The target is an HTH LytTR-type domain-containing protein from Eubacteriales, and the sequence used here may be just one domain of it. The site lies in its C-terminal half, where helices, strands and loops meet.

Target sequence: MRYTINQINKGEDELILYYKEKNPEVEAVLLFMDKRQRKLIGRKNDETIVFTPEEILYVEKVDNKTFVYTDDNEIQVDMSLYSIELFLDDESYFRCSKSMIINVNKVEKLKSMPSNRIDATLVSGEHIIISRTYASDFRKLLKGERE

Starting binder, a 126-residue nanobody: QVQLQESGGGLVQAGGSLRLSCAASGRTPIFYYMGWYRQAPGKEREFVATISRAGRTNYADSVKGRFTISRDNAKNTVYLQMNSLKPEDTAVYYCAAVVWYEGPEPPSLPSDMEYWGQGTQVTVSS

The site includes a target helix carrying Phe138, Leu141, Leu142 and Lys143, strands carrying Glu108 to Ser112 and Ile118, and a loop from Val104 to Val107. Residues are numbered sequentially along each chain, not by an antibody scheme. Every structure and outcome here is a computed prediction, unverified by measurement.

Each round mutates the running best, initially the starting nanobody, and only improvements are carried forward.

Round 1 tries I30L in CDR1, where Ile30 rests against the target's Val104, Leu141 and Leu142 and shares a backbone hydrogen bond with Leu142. One would expect this variant to bind about as tightly as the running best, which stays unchanged. Leucine loses Val104 but keeps the other contacts, so it seems a fair substitute.

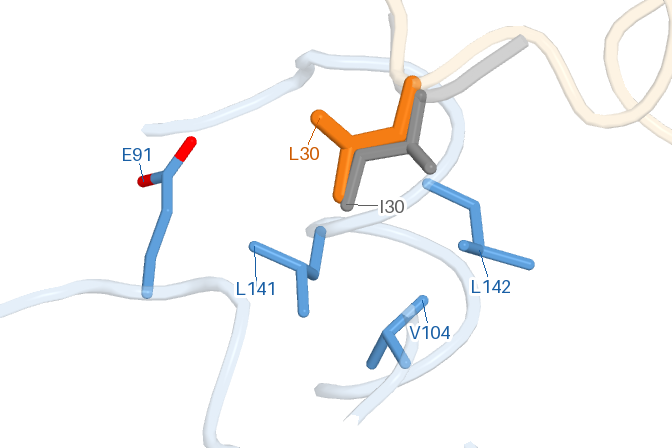
I30L beside Val104, Leu141 and Leu142, with the old side chain gray, the new one orange and target residues blue. Here and below, any dashes link polar atoms that lie close in one sampled model; only those that persist from model to model count as bonds in the text.

Round 2 is R53K+Y101D. Arg53 in CDR2 hydrogen-bonds to the target's Asn105, while Tyr101 in CDR3 only grazes its Leu110. In the prediction, the pair appears to compromise binding severely. The variant has no reliable placement on the target, so contacts cannot tell us which mutation matters.

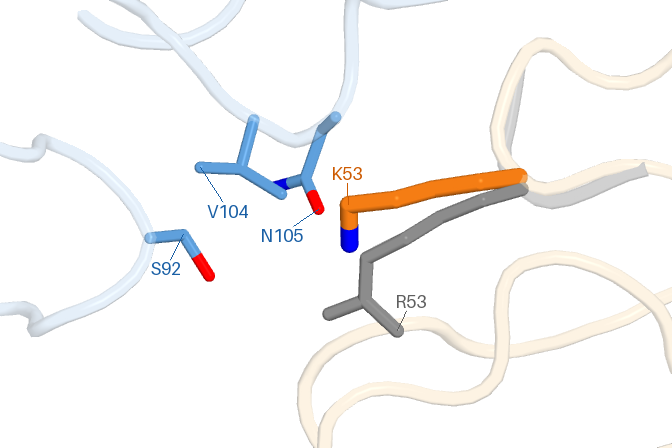
R53K, laid onto the earlier design's pose, near target Val104 and Asn105.

Round 3, I30V+R56Q, shortens Ile30 beside the target's Leu141 and Leu142 and removes the charge of Arg56, which lies against its Glu108. Predicted binding drops. Lost hydrophobic contact or lost charge attraction could be responsible, but the modelled complex is too uncertain to say.

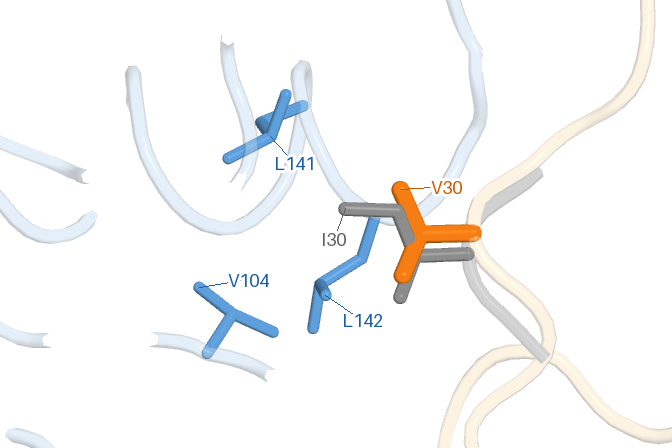
I30V with target Val104, Leu141 and Leu142.

Round 4 brings A54L+W100Y. Ala54 skims the target's Asn105, Val107 and Val123, and Trp100 sits against its Leu110, Lys111, Ile118 and Leu142. Versus the running best, this variant is predicted to be a far weaker binder. No dependable structure emerges. Tyrosine may cover less of that surface, or leucine may crowd the loop.

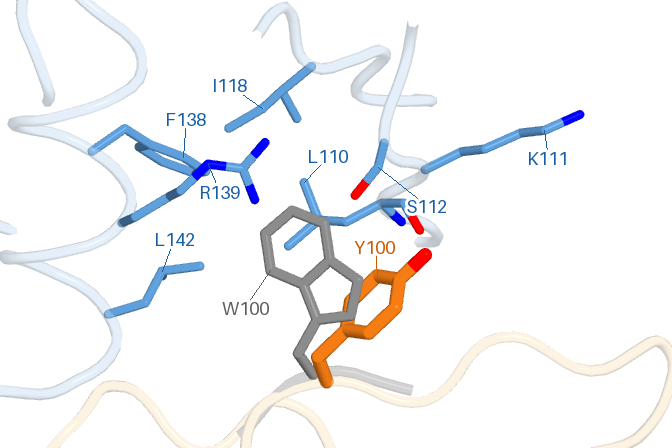
W100Y, laid onto the earlier design's pose, among target Leu110, Ile118, Phe138 and Leu142.

Round 5, W100D, changes only that tryptophan, amid the same target neighbors. One would expect it to bind far more weakly than the running best. Its position on the target is unresolved, but a small, charged side chain is probably a poor match for this largely hydrophobic patch.

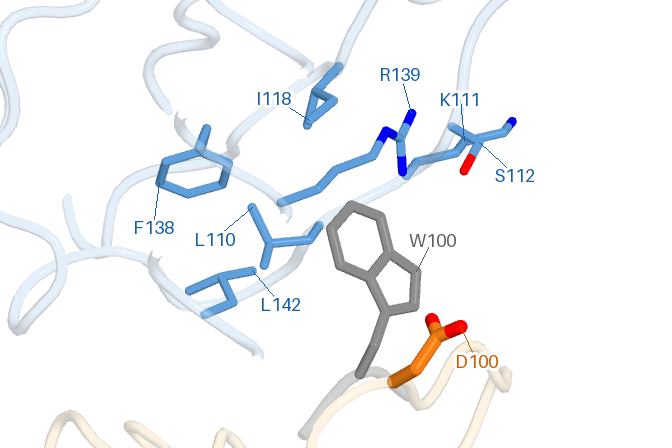
W100D, laid onto the earlier design's pose, among target Leu110, Ile118, Phe138 and Leu142.

Round 6 tries R27F+P29G in CDR1. Arg27 sits near the target's Arg146, another positive charge, and Pro29 leans on its Lys143. The pair appears to boost modelled binding and becomes the running best.

Phe27 takes over the Lys143 contact, while Gly29 hardly touches the target. The nanobody's Thr28 and Tyr32 gain hydrogen bonds to the target backbone at Gly144 and Val107, respectively, and its Val99 reaches Lys143, though Tyr32 stops packing against Val104. Relief of charge repulsion and a more flexible loop may both contribute.

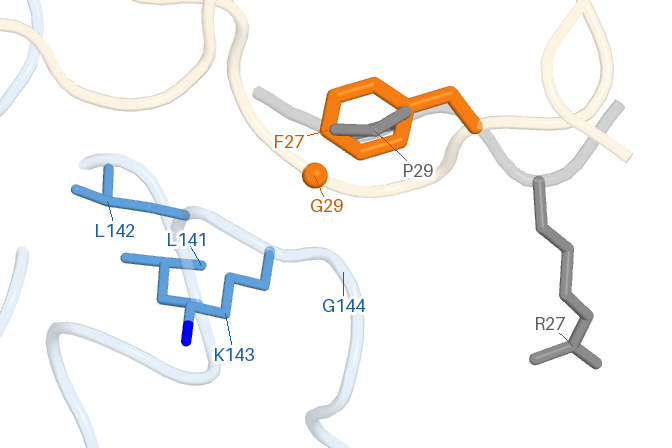
R27F+P29G, with the old binder laid onto the new pose, beside target Leu141 to Gly144.

Round 7, I30W+V99M, enlarges two side chains facing the target helix: Ile30, now on Leu141 and Leu142, and Val99, on Leu142 and Lys143. Computed binding drops. Trp30 additionally reaches the target's Glu91, Ser92 and Val104, while Met99 loses Leu142. That loss or the bulk of tryptophan may outweigh the added contact.

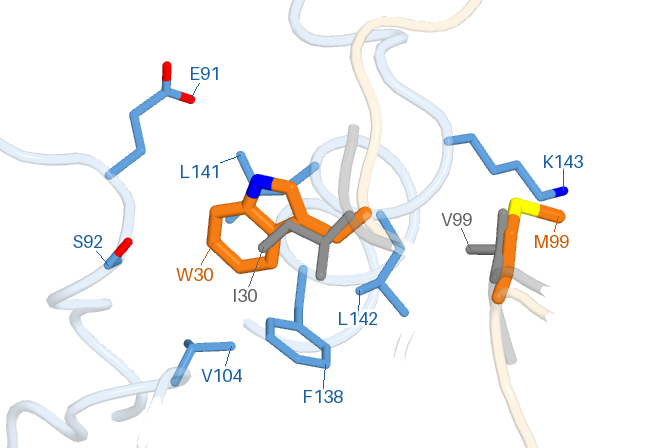
I30W+V99M with target Glu91, Ser92, Val104, Leu142 and Lys143.

Round 8 tests I30V alone, trimming the side chain that meets the target's Leu141 and Leu142. Versus the running best, it is predicted to be the weaker binder. Valine keeps Leu142 and the backbone hydrogen bond but loses Leu141, suggesting it is too small to fill this spot.

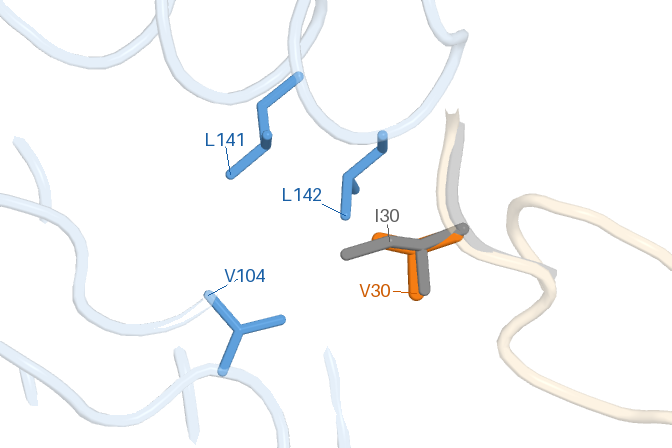
I30V next to target Val104, Leu141 and Leu142.

Round 9, T28Y+R53H, changes two hydrogen-bonding residues: Thr28 bonds to the target's Gly144 backbone and Arg53 to its Asn105. One would expect weaker binding than with the running best. His53 keeps a bond to Asn105 and nestles against Val104, but Tyr28 merely brushes Gly144. The lost threonine bond is a plausible cause, although neither mutation is tested alone.

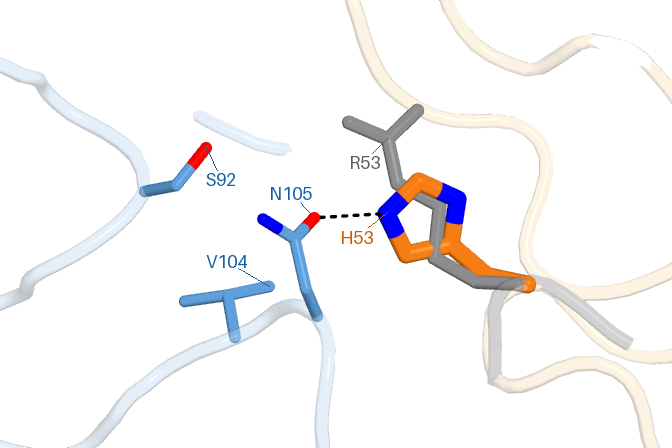
R53H with target Ser92, Val104 and Asn105.

Round 10 is I30V+W100L. Ile30 touches the target's Leu141 and Leu142, and Trp100 now spans its Leu110, Ile118, Phe138 and Leu142. The pair appears to damage predicted binding badly, leaving no trustworthy pose. Since I30V alone costs less, losing the large ring probably adds to the harm.

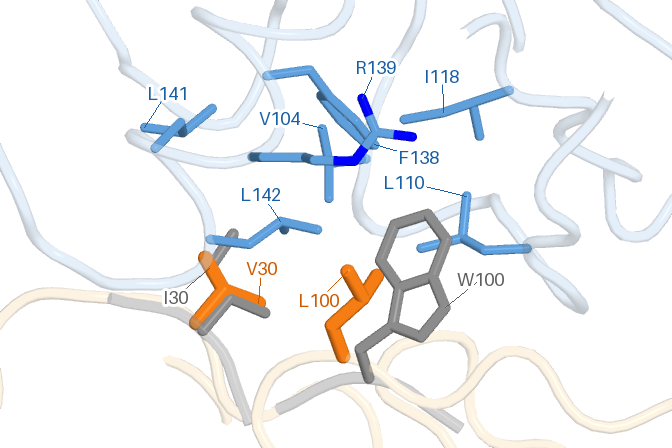
I30V+W100L with target Leu110, Ile118, Phe138, Leu141 and Leu142.

Round 11, I30V+E102I, combines the same trim with a change to Glu102, which lies along the target's Lys111 and Ser112 and hydrogen-bonds to the serine. Predicted binding falls steeply. The new contacts are uncertain, but isoleucine's side chain cannot hydrogen-bond, which may explain why this fares worse than I30V alone.

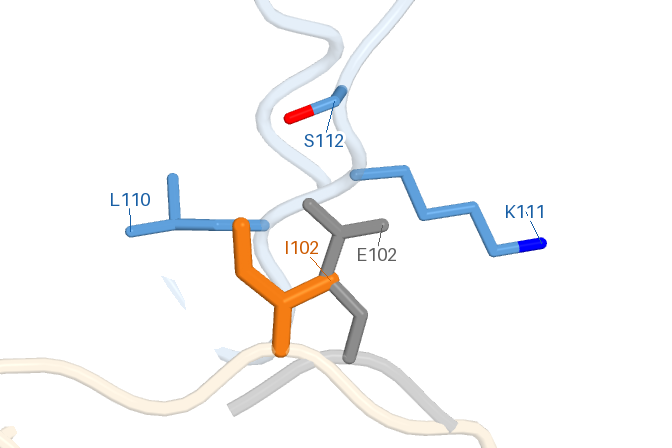
E102I beside target Leu110, Lys111 and Ser112.

Round 12, R56D, reverses a charge. Arg56 forms a salt bridge with the target's Glu108 and also sits near its Lys109. Versus the running best, the variant is expected to be the weaker binder. Although the nanobody's Tyr32 gains a hydrogen bond to the Lys109 backbone, Asp56 puts a negative charge by Glu108, probably turning attraction into repulsion.

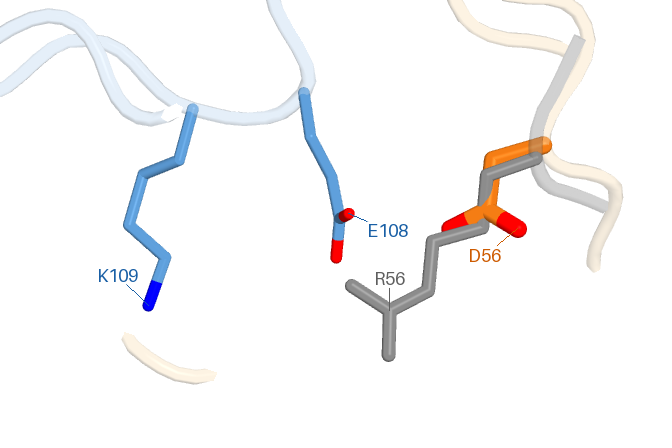
R56D with target Glu108 and Lys109.

Round 13 brings A54S+E114D. Ala54 now rests on the target's Lys106, while the nanobody's Glu114 makes no consistent contact. One would expect this variant to bind more weakly. Ser54 loses Lys106 and only skims nearby residues, and Asp114 stays out of contact. The lost packing may matter, though an indirect effect through CDR3 is possible.

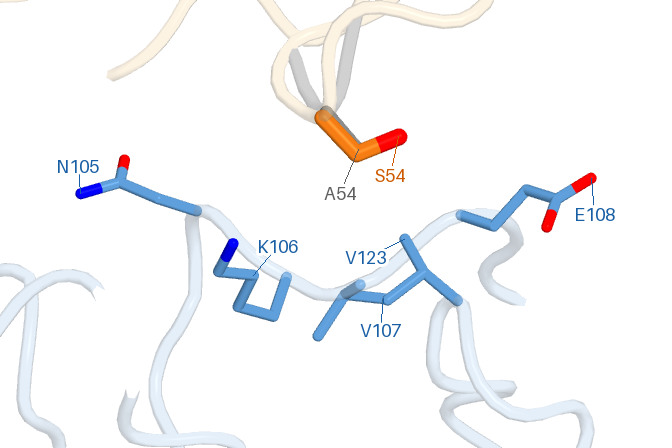
A54S near target Asn105 to Glu108 and Val123.

Round 14, Y32F, removes a hydroxyl. Tyr32 hydrogen-bonds to the target backbone at Val104 and Val107 and presses against Val107 and Leu110. The mutation appears to boost computed binding and joins the running best. Phe32 gives up those bonds but lies along Val107, Glu108, Lys109 and Leu110. Burying a hydroxyl means stripping away its water, and the bonds may have repaid too little to compete with a better-seated ring.

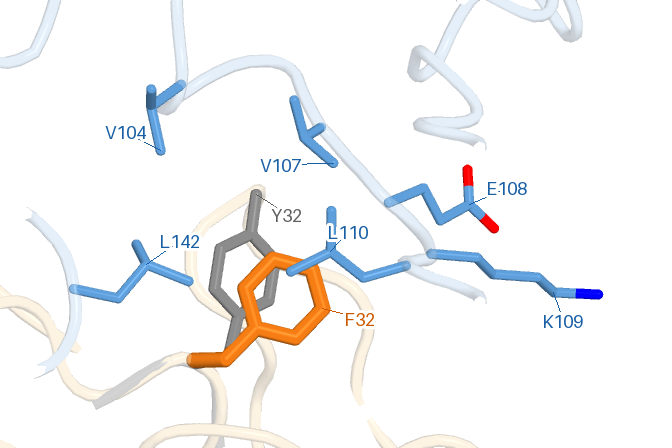
Y32F with target Val104 and Val107 to Leu110.

Round 15, G29L, adds a side chain where Gly29 lightly brushes the target from Leu141 to Gly144. Modelled binding drops sharply. Leu29 takes the Lys143 contact and the nanobody's Phe27 loses it. Thr28 also loses its bond to Gly144, and Phe32 trades Glu108 for Val104. The extra bulk seems to unseat the neighboring loop residues.

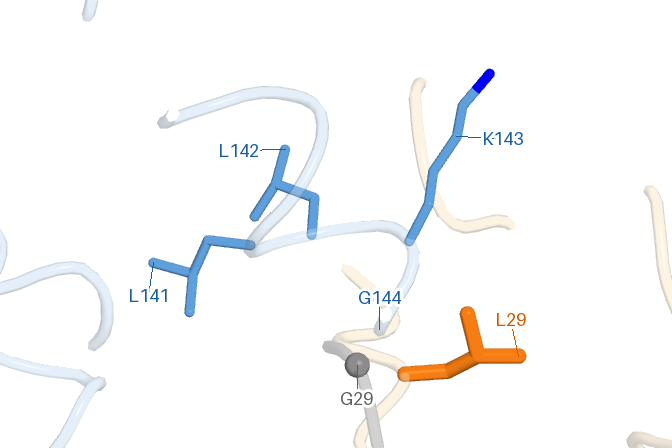
G29L beside target Leu141 to Gly144.

Round 16, W100G, removes the side chain that covers the target's Leu110, Ile118, Phe138, Arg139 and Leu142. Versus the running best, it is predicted to be a much weaker binder. Gly100 scarcely reaches Leu142. The nanobody's Glu102 rearranges its bonding to Ser112, touches Ile118 and gains a salt bridge with Arg139, but this apparently cannot replace the ring's hydrophobic packing.

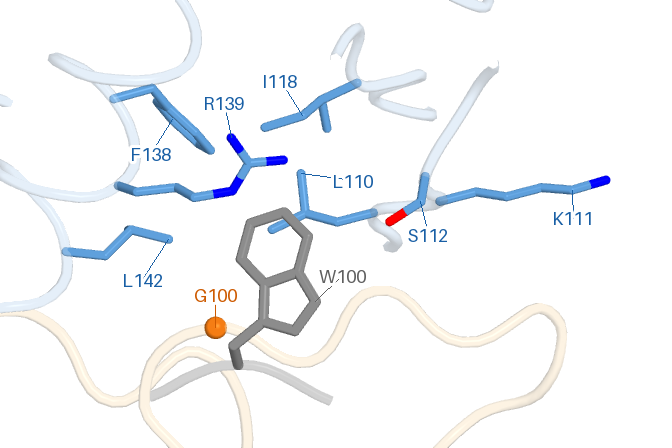
W100G among target Leu110, Ile118, Phe138, Arg139 and Leu142.

Round 17, I30R+A54D, introduces two charges. Ile30 currently touches the target's Val104, Leu141 and Leu142, and Ala54 its Lys106. One would expect far weaker binding. Arg30 holds on to Leu142 and hydrogen-bonds to the target's Ser92 but loses Val104 and Leu141, while Asp54 shifts onto its Val107 and Val123. Either charge could be costly beside such hydrophobic neighbors.

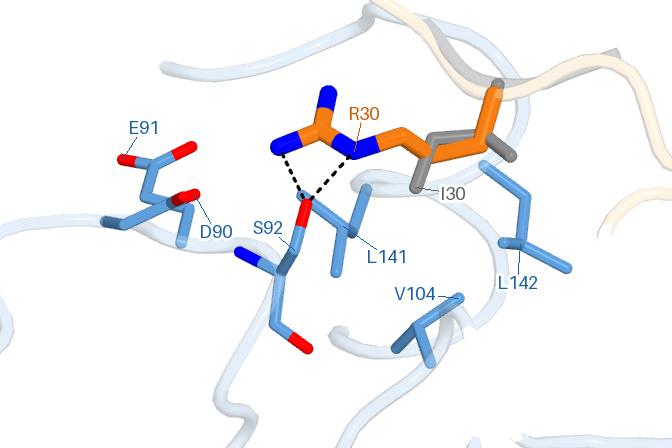
I30R with target Ser92, Val104, Leu141 and Leu142.

Round 18 tries I30L+R53I. Ile30 has those same contacts, and Arg53 touches and hydrogen-bonds to the target's Asn105. The pair appears to boost predicted binding and becomes the running best.

Leu30 keeps Val104, Leu142 and the backbone bond, but not Leu141. Ile53 makes only glancing contact, and the nanobody's framework residue Asn73 now bonds to Asn105. Arg56 no longer packs against the target's Glu108 but retains the salt bridge. The earlier neutral result for I30L hints that R53I contributes, perhaps by making room for Asn73, but that test used a different background, so the credit stays with the pair.

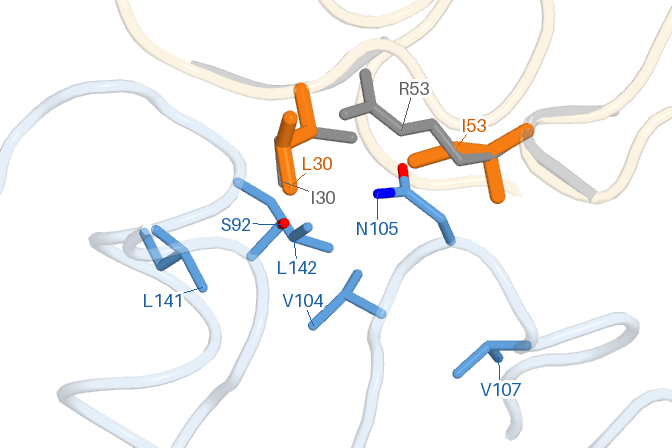
I30L+R53I with target Val104, Asn105, Val107, Leu141 and Leu142.

The best design overall carries R27F+P29G+I30L+Y32F+R53I and is predicted to bind far better than the start, with a confidently modelled interface.

Final sequence: QVQLQESGGGLVQAGGSLRLSCAASGFTGLFFYMGWYRQAPGKEREFVATISIAGRTNYADSVKGRFTISRDNAKNTVYLQMNSLKPEDTAVYYCAAVVWYEGPEPPSLPSDMEYWGQGTQVTVSS

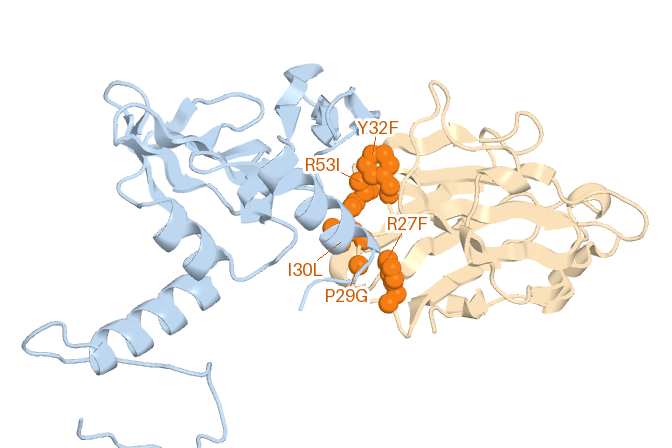
The final complex, with the target pale blue, the nanobody pale orange and side chains that differ from the start as orange spheres.

So what does this target want? The predictions favor a hydrophobic center built from three nanobody positions: tryptophan at 100 across the target's Leu110, Ile118, Phe138 and Leu142, phenylalanine at 32 along its Val107 to Leu110, and leucine or isoleucine at 30, with a backbone hydrogen bond to its Leu142. At the end of the target helix, they favor the nanobody's Phe27 together with Gly29, an arrangement in which Phe27 and Val99 meet Lys143 and Thr28 bonds to Gly144.

Around that center, the favored design pairs its Arg56 with the target's Glu108, its Glu102 with Ser112 and its Asn73 with Asn105, with isoleucine at 53 and a small alanine at 54.

The predictions argue against shrinking Trp100, shortening position 30 to valine, putting leucine at 29 or making 56 negative. Tryptophan or arginine at 30 and replacements for Thr28, Ala54 or Glu102 also look unfavorable, though that evidence comes only from paired mutations.